The target is a FeoA-like domain-containing protein from Pseudomonadota, of a family associated with ferrous iron transport.

Target sequence: MGMTLEELARGQIARVIGFRSEDSGLEPKLREIGFAEDDEVEIVHFGPLMARPVCVRLNRTLIALRRNEAAAIEVSIG

The binder is an antibody Fv, starting from: VH: QVQLVQSGAEVKKPGASVKVSCKAFGYSFTLHYIHWVRQAPGQGLEWVGWILIFAGMTNYAQKFQGRVTMTRDTSISTAYMELSRLRSDDTAVYYCARSEFWGTYFDIWGQGTMVTVSS VL: DIQMTQSPSSVSASVGDRVTIACRASESISNYLNWYQQRPGKAPQLLIYAASNLASGVPSRFSGSGSGTDFTLTINSLQPEDFATYYCQQAVSEDYTFGGGTKLEIK

The two are predicted to dock like this:
């Protein structure tokens, strides 16, 4: 059962376990941004609208992701 | 005091580019958007796009896609809007305006920068 | 694209009058509707956000109402400094469409 980063509650901490997307370019982009298996992630702030980015903590760094990008990152709650 | 201060007026010829700056004072610059809004003489307000400061992520109105670039330099708390291939109907006052990451309204506006495009 | 229609395009009124300005969205925008005031030669200033909340420092003679598609801005007891153009703005989509403006002139 796959949970995505986009499905976390605000402040819920999880670890990256993989990537899923029908867009073959999205995983390389997310890895270039810095996402990798075992990284610690959480949603720090949601945008006010679906079209607005979410603020994600990747380890100690803040990253902005669009909702579809966050939905491509598989996570598990530890 | 919270404020946005923009660069001075510009006069450009058709086909040139213009880069307008917007310097922020009195708040934590990185946790906000800077929006750009323009107003042609005697006309209403038109949204151009936004930049999310901490990420450098941008979103442009479709009308300006391919001609506008928004950037920022967090070390000097400054956002920029560059508009290329200028036409006479780009003549307008260009405003920068702030919104919070989770907000949908523009609570602080710069004073505006007049850009005149004429032959 | 969400279109925002303001009416009237201009209005003349006297100090002390009650003035109402209408704004209509082409589709439901819930309460994601902001109002801005622009005095001649000045930048716009936030007046009301989320349809009905006064921005900081805005006098209580201003009020906003509505939801869905129909919104109003009301100025009770018009003052000389209220001579300005008023814009509504939808903030539910990423095109941030403004109304065409309503110019308020003091008789």
């Amino acid at each position: 059962m796959g949970m995505t980063l986009e499905e976390l509650a605000r402040g819920q901490i999880a670890r990256v376990i993989g990537f899923r997307s029908e867009d073959s370019g999205l995983e390389p982009k997310l890895r270039e941004i810095g996402f990798a298996e075992d990284d610690e992630v959480e949603i720090v702030h949601f945008g006010p609208l679906m079209a607005r980015p979410v603020c994600v903590r990747l380890n100690r760094t803040l990253i902005a992701l669009r909702r579809n990008e966050a939905a491509a990152i598989e996570v598990s709650i530890g | 005091q919270v404020q946005l201060v923009q660069s001075g007026a510009e006069v450009k010829k058709p086909g040139a580019s213009v880069k307008v700056s917007c310097k922020a004072f009195g708040y934590s610059f990185t946790l906000h958007y800077i929006h750009w809004v323009r107003q042609a003489p005697g006309q209403g307000l038109e949204w151009v796009g936004w930049i999310l400061i901490f990420a450098g992520m941008t979103n442009y109105a479709q009308k300006f896609q391919g001609r506008v670039t928004m950037t920022r330099d967090t070390s000097i708390s400054t956002a920029y809007m560059e508009l290329s291939r200028l036409r006479s109907d780009d003549t307008a006052v260009y405003y920068c305006a702030r919104s919070e990451f989770w907000g949908t309204y523009f609570d602080i506006w710069g004073q505006g920068t007049m850009v005149t495009v004429s032959s | 694209d969400i279109q925002m229609t303001q009416s009237p395009s201009s209005v003349s009124a006297s100090v002390g009058d009650r003035v109402t300005i209408a704004c209509r969205a082409s589709e439901s925008i819930s309460n994601y509707l902001n109002w801005y005031q622009q005095r001649p030669g000045k930048a716009p200033q936030l007046l009301i956000y989320a349809a009905s909340n006064l921005a900081s420092g805005v006098p209580s003679r201003f009020s906003g109402s509505g939801s869905g598609t129909d919104f109003t801005l009301t100025i009770n007891s018009l003052q000389p400094e209220d001579f300005a153009t008023y814009y509504c703005q939808q903030a539910v989509s990423e095109d941030y469409t403004f109304g065409g403006g309503t110019k308020l002139e003091i008789k």

The site on the target spans strand residues Val44 to Phe46, Val54, Cys55 and Leu62 to Ala64, and loop residues Gly47 to Leu49, Ala51 to Pro53 and Arg66. Binder residues are marked heavy or light and numbered sequentially along each chain. All structures and binding changes here are computed predictions, not observations.

Trial 1 changes heavy Leu52 to Met and light Tyr96 to Phe. The leucine grazes target Pro53 and Ala64, and the tyrosine hydrogen-bonds to Arg52. Predicted affinity falls far below that of the starting baseline. No reliable pose emerges, so neither edit can be singled out.

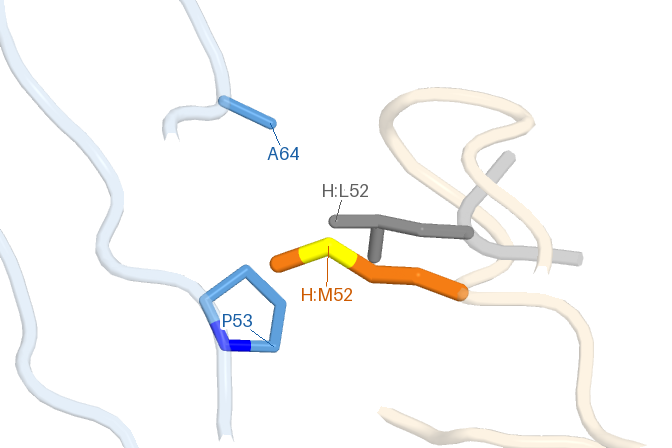
Heavy Leu52 to Met near Pro53 and Ala64, with the old side chain gray, the new one orange and target residues blue. Only one of the repeated predictions is pictured each time, with dashes for its possible hydrogen bonds; the text goes by what most predictions agree on, which may be fewer bonds.

Trial 2 changes heavy Phe54 to Ile. The ring lies against target Cys55, Leu62, Ile63 and Ala64. With this edit, binding is likely to be poorer. Isoleucine keeps only Leu62, and although heavy Leu52 gains Pro53, light Glu94 stops packing against Arg52. A smaller, branched side chain probably cannot span the strands as the ring does.

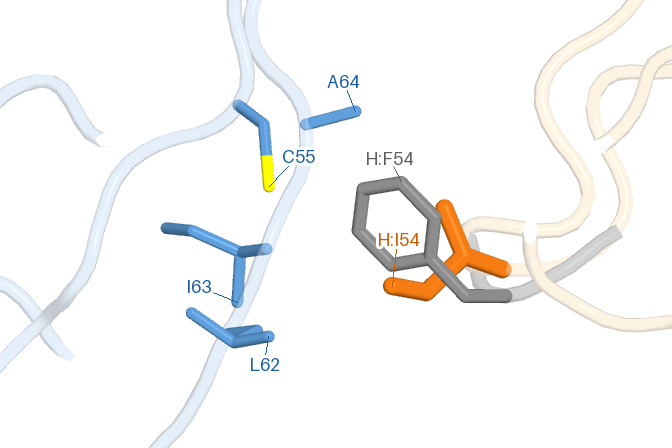
Heavy Phe54 to Ile, with target Cys55, Leu62, Ile63 and Ala64.

Trial 3 changes light Tyr32 to Phe and light Glu94 to Tyr. The original tyrosine rests on target Leu49, and the glutamate packs and forms a salt bridge with Arg52. The modelled interaction roughly matches the baseline's. Phenylalanine keeps Leu49, while the new tyrosine covers Ala51, Arg52, Pro53 and Arg66 and hydrogen-bonds to Arg66. These contacts may offset the lost salt bridge. Neither edit is kept.

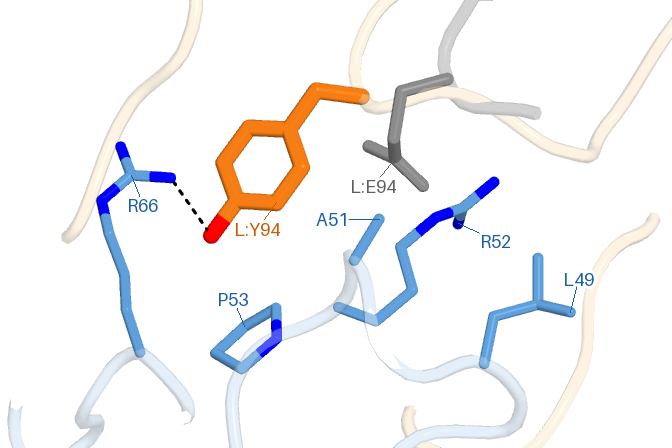
Light Glu94 to Tyr, with target Ala51, Arg52, Pro53 and Arg66.

Trial 4 changes heavy Phe101 to Pro and light Val92 to Ile. The phenylalanine, in CDR-H3, contacts target His45, Phe46, Pro53, Val54 and Cys55; the valine brushes Leu49. The pair is predicted to be detrimental to binding. Proline retains only His45, whereas isoleucine behaves much like valine, so the missing ring is the likelier cause.

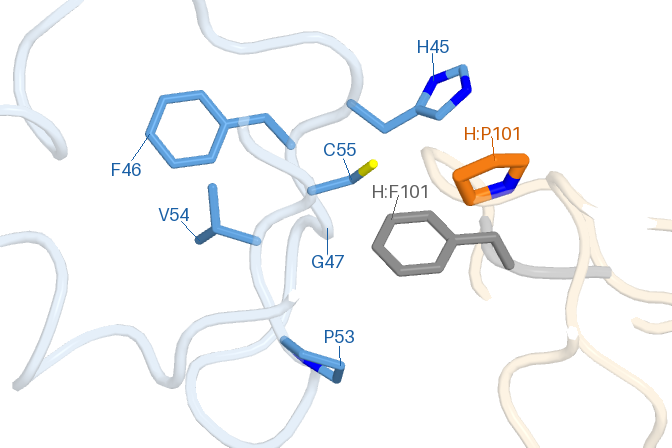
Heavy Phe101 to Pro, with target His45, Phe46 and Pro53 to Cys55.

Trial 5 changes heavy Leu52 to Pro, at the edge of target Pro53 and Ala64, and light Tyr96 to Phe, at the hydrogen bond to Arg52. The binder is severely impaired in predicted binding and has no dependable pose. Proline may distort CDR-H2, but the light edit shared with trial 1 leaves the cause open.

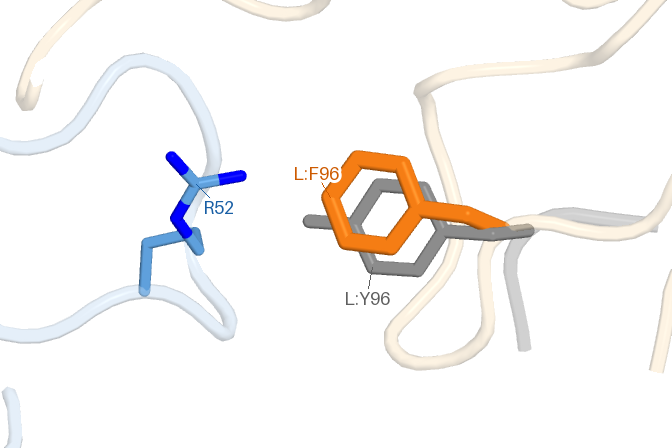
Light Tyr96 to Phe, overlaid on the baseline pose beside target Arg52.

Trial 6 changes heavy Tyr33 to Ser and heavy Thr104 to His. The tyrosine lies against target Arg52 and hydrogen-bonds to it; the threonine touches Pro48. Predicted affinity drops sharply, and the binder cannot be placed with confidence. Lost support for Arg52 and crowding near Pro48 are both plausible.

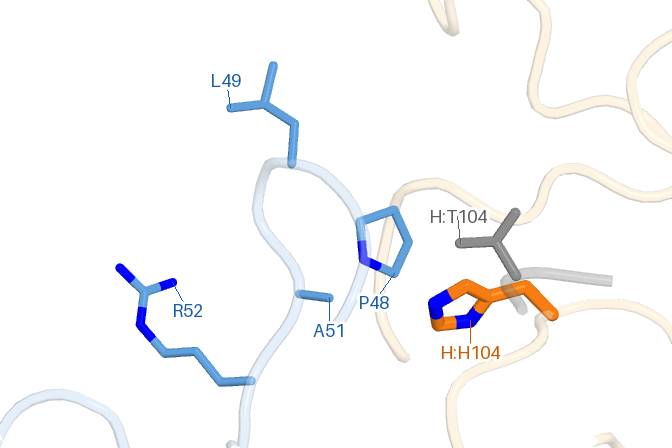
Heavy Thr104 to His, with target Pro48, Leu49, Ala51 and Arg52.

Trial 7 changes heavy Ser99 to Asp and heavy Phe101 to Lys. The serine just reaches target Arg52, and the ring covers the patch around Phe46 and Val54. With both edits, binding is likely to be far poorer. The pose is uncertain, though burying a lysine's charge on this largely nonpolar patch would probably be costly.

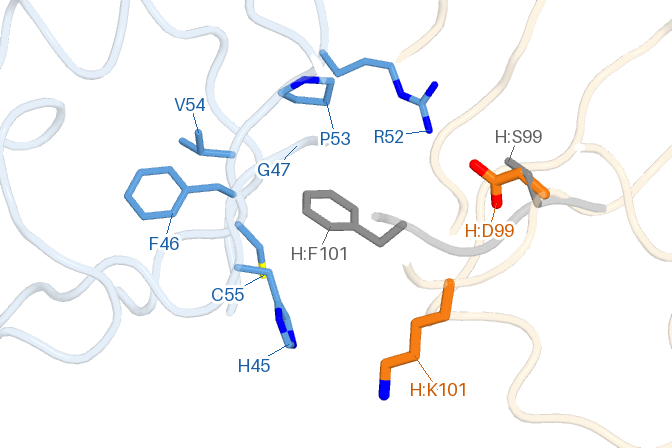
Heavy Phe101 to Lys and Ser99 to Asp, overlaid on the baseline pose near target Phe46, Arg52 and Val54.

Trial 8 changes heavy Tyr33 to Phe, beside target Arg52, and heavy Phe54 to Ile, over Cys55 and Leu62 to Ala64. The computed interaction is weaker than the baseline's. The new phenylalanine meets Arg52 and Pro53 without a hydrogen bond, and isoleucine only skims Leu62 and Ala64. Trial 2 suggests that the isoleucine could suffice to explain the loss.

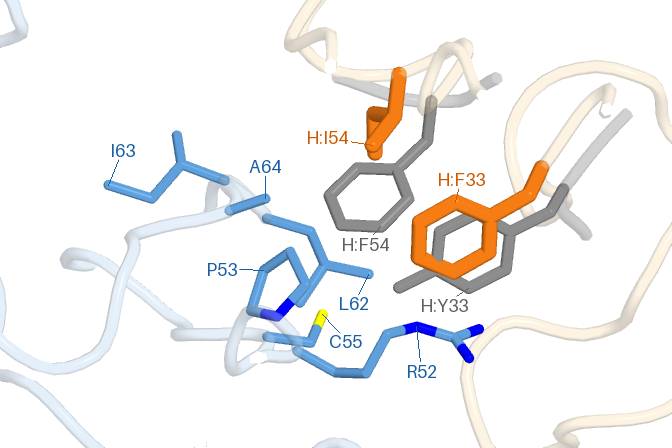
Heavy Phe54 to Ile and Tyr33 to Phe, with target Arg52, Pro53, Leu62 and Ala64.

Trial 9 changes only heavy Tyr33 to Asn, replacing the CDR-H1 ring and hydroxyl that meet target Arg52. The edit is predicted to be highly detrimental, and no trustworthy pose remains. Asparagine can hydrogen-bond, but probably lacks the reach and flat surface to support the arginine.

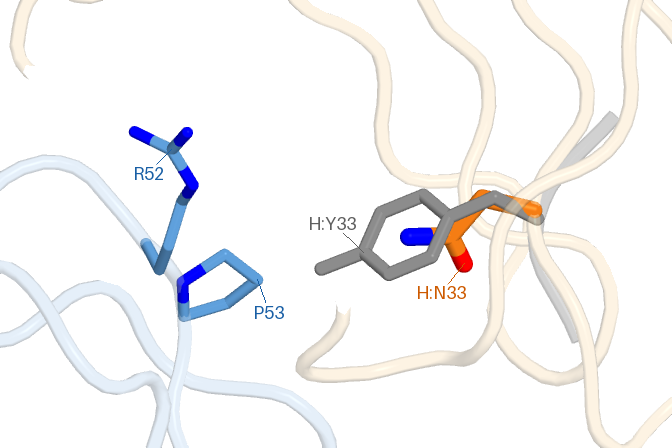
Heavy Tyr33 to Asn, with target Arg52 and Pro53.

Trial 10 changes heavy Tyr33 to Phe and light Tyr32 to His. These tyrosines contact target Arg52 and Leu49, respectively. The binder is greatly impaired in modelled binding and finds no clear pose. Since heavy Phe33 allows a pose in trial 8, a polar histidine beside Leu49 may contribute, alone or in combination.

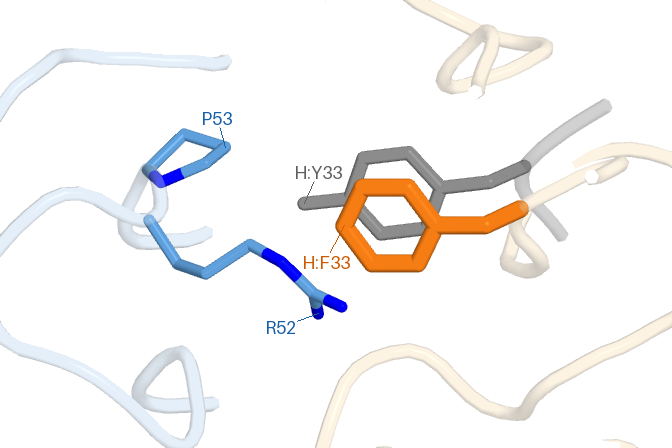
Heavy Tyr33 to Phe, with target Arg52 and Pro53.

Trial 11 changes light Ser93 to Gly and light Tyr96 to Val. The serine has no lasting contact, while the tyrosine hydrogen-bonds to target Arg52. Predicted affinity stays about the same, and the baseline stands. Glycine grazes Ala51, the new valine grazes Arg52, and light Val92 settles onto Leu49. The hydrogen bond seems dispensable here, which casts suspicion on the heavy Leu52 edits in trials 1 and 5.

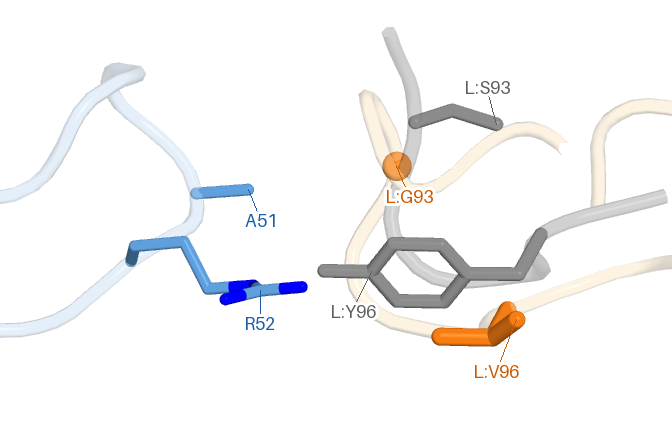
Light Tyr96 to Val and Ser93 to Gly, with target Ala51 and Arg52.

Trial 12 changes heavy Leu52 to Asn and heavy Phe101 to Tyr. The leucine borders target Pro53 and Ala64, and the ring sits among His45, Phe46 and Pro53 to Cys55. With these edits, binding is likely to be much poorer. No convincing pose results. Both edits add polar groups where nonpolar ones may fit better.

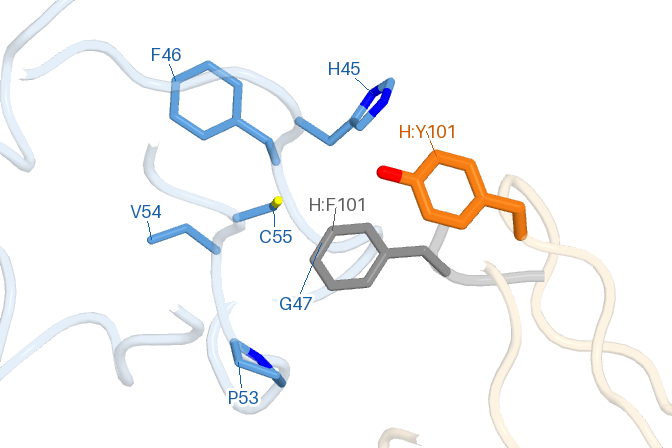
Heavy Phe101 to Tyr, overlaid on the baseline pose near target His45, Phe46 and Pro53 to Cys55.

Trial 13 changes heavy Gly103 to Ser and light Val92 to Tyr. The glycine has a backbone hydrogen bond with target Arg52, and the valine brushes Leu49. The modelled interaction is stronger than the baseline's, and both edits carry forward. Serine loses that bond and only skims Pro48 and Arg52, tyrosine hardly reaches Leu49, and heavy Leu31 gains Cys55. Contacts at the edited positions do not explain the gain.

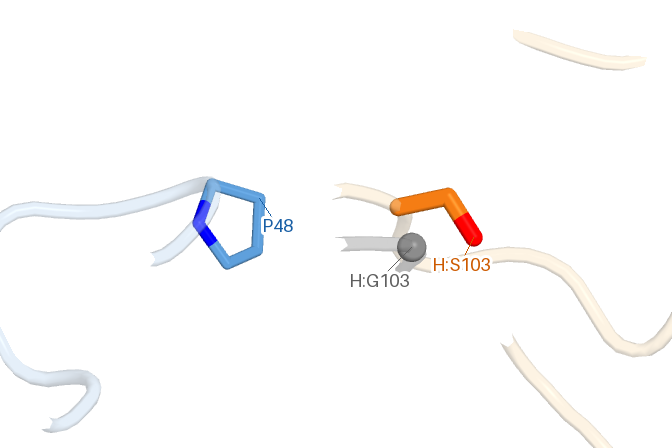
Heavy Gly103 to Ser, with target Pro48.

Trial 14 changes light Glu94 to Trp. In the new baseline, the glutamate touches target Ala51 and forms a salt bridge with Arg66. The edit is predicted to be beneficial and joins the baseline. Tryptophan lies against Arg52 and Pro53, and light Ala91 gains a backbone hydrogen bond to Arg52, though heavy Met57 leaves Pro53. The broad ring may more than repay the lost charge pair.

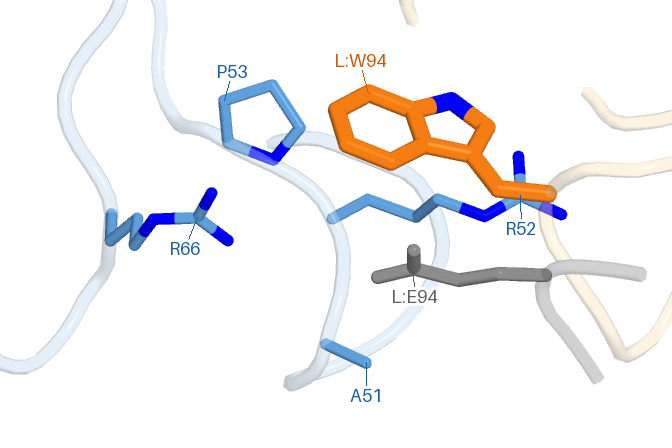
Light Glu94 to Trp, with target Ala51, Arg52, Pro53 and Arg66.

Trial 15 changes heavy Leu52 to Val and light Ser93 to Gly. The old residues lightly touch target Ala64 and Arg52, respectively. The binder is severely impaired in predicted binding. Valine grazes Pro53 and glycine makes a backbone hydrogen bond to Arg52. Despite new packing by heavy Ala55 and Met57, heavy Phe54 loses Ile63, heavy Phe101 loses Gly47 and light Trp94 loses Arg52, suggesting that the aromatic side chains shift unfavorably.

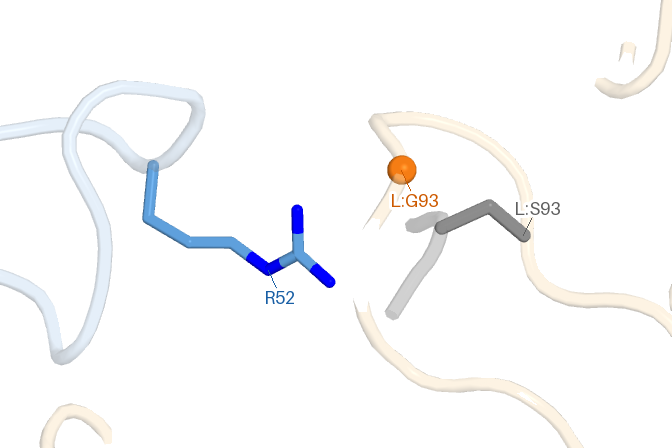
Light Ser93 to Gly, with target Arg52.

Trial 16 changes heavy Ser103 to Glu and light Trp94 to Glu. The serine skims target Pro48, and the tryptophan covers Arg52 and Pro53. Predicted affinity goes up, making this variant the baseline. Light Glu94 packs against Arg52 and pairs with Arg66, light Tyr92 gains a backbone hydrogen bond to Arg52, and heavy Leu52 closes onto Pro53. Only heavy Glu103 distinguishes this design from the lower-ranked trial 13 variant, so it appears responsible. It merely brushes Pro48, and may act through loop shape or longer-range attraction to Arg52.

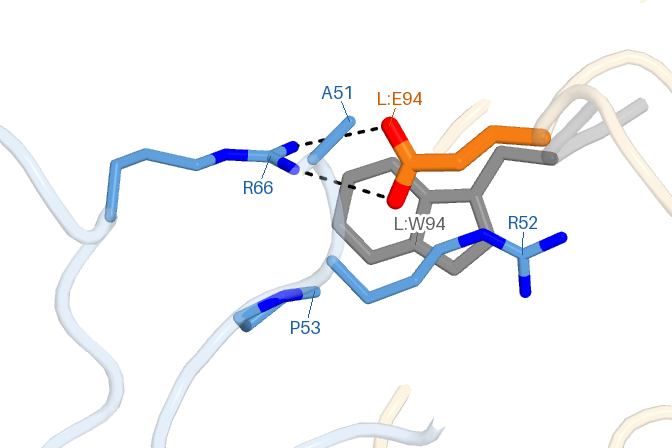
Light Trp94 to Glu, with target Ala51, Arg52, Pro53 and Arg66.

Trial 17 changes heavy Trp102 to Ser and light Ala91 to Trp. The old tryptophan rests on target His45, and the alanine has a backbone hydrogen bond with Arg52. With both edits, binding is likely to be far poorer. Serine hydrogen-bonds to the Phe46 backbone, while light Trp91 keeps the Arg52 bond and adds Leu49. However, light Tyr92 loses its Arg52 bond, heavy Phe101 loses Gly47, and heavy Leu31 trades Cys55 for His45. Either the removed ring or the added bulk could be to blame.

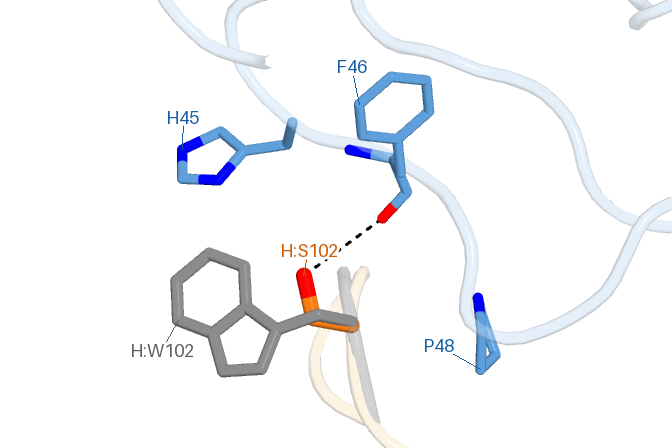
Heavy Trp102 to Ser, with target His45, Phe46 and Pro48.

Trial 18 changes heavy Phe54 to Thr and light Ser93 to Phe. The ring spans target Cys55 and Leu62 to Ala64, and the serine has a backbone hydrogen bond with Arg52. The pair is predicted to be strongly detrimental. The backbone bond survives, but threonine holds only Leu62, and light Glu94 stops packing against Arg52. As in trial 2, reduced coverage of the strands probably contributes.

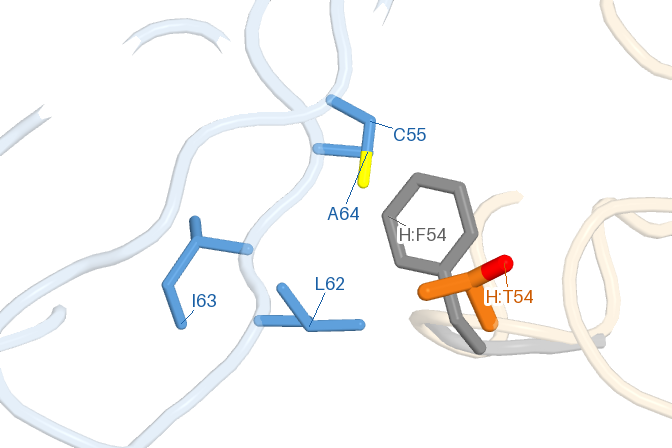
Heavy Phe54 to Thr, with target Cys55, Leu62, Ile63 and Ala64.

The best design is the trial 16 variant, predicted to bind far better than the start. Its net edits are heavy Gly103 to Glu and light Val92 to Tyr, and its interface is modelled with confidence.

Final sequence: VH: QVQLVQSGAEVKKPGASVKVSCKAFGYSFTLHYIHWVRQAPGQGLEWVGWILIFAGMTNYAQKFQGRVTMTRDTSISTAYMELSRLRSDDTAVYYCARSEFWETYFDIWGQGTMVTVSS VL: DIQMTQSPSSVSASVGDRVTIACRASESISNYLNWYQQRPGKAPQLLIYAASNLASGVPSRFSGSGSGTDFTLTINSLQPEDFATYYCQQAYSEDYTFGGGTKLEIK

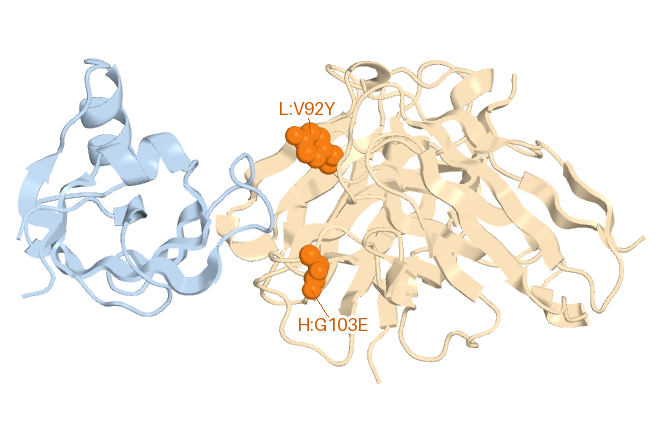
The final complex, with the target pale blue, the binder pale orange and side chains that differ from the start as orange spheres.

Against this target, the predictions favor nonpolar aromatic rings on the strands: heavy Phe54 over Cys55 and Leu62 to Ala64, and heavy Phe101 over His45 to Gly47 and Pro53 to Cys55. Heavy Trp102 on His45 and light Tyr32 on Leu49 extend the packing. At the target's loops, they favor CDR-L3 backbone hydrogen bonds to Arg52 and light Glu94 paired with Arg66, alongside heavy Glu103 and light Tyr92. Light position 94 also accepts large aromatics.

The predictions disfavor shrinking heavy Phe54, or putting a small polar residue in place of heavy Tyr33, even though that tyrosine is not among the final design's main contacts. Heavy Leu52 and heavy Phe101 also seem best left alone, since every variant replacing either fares worse, although always with a second edit present.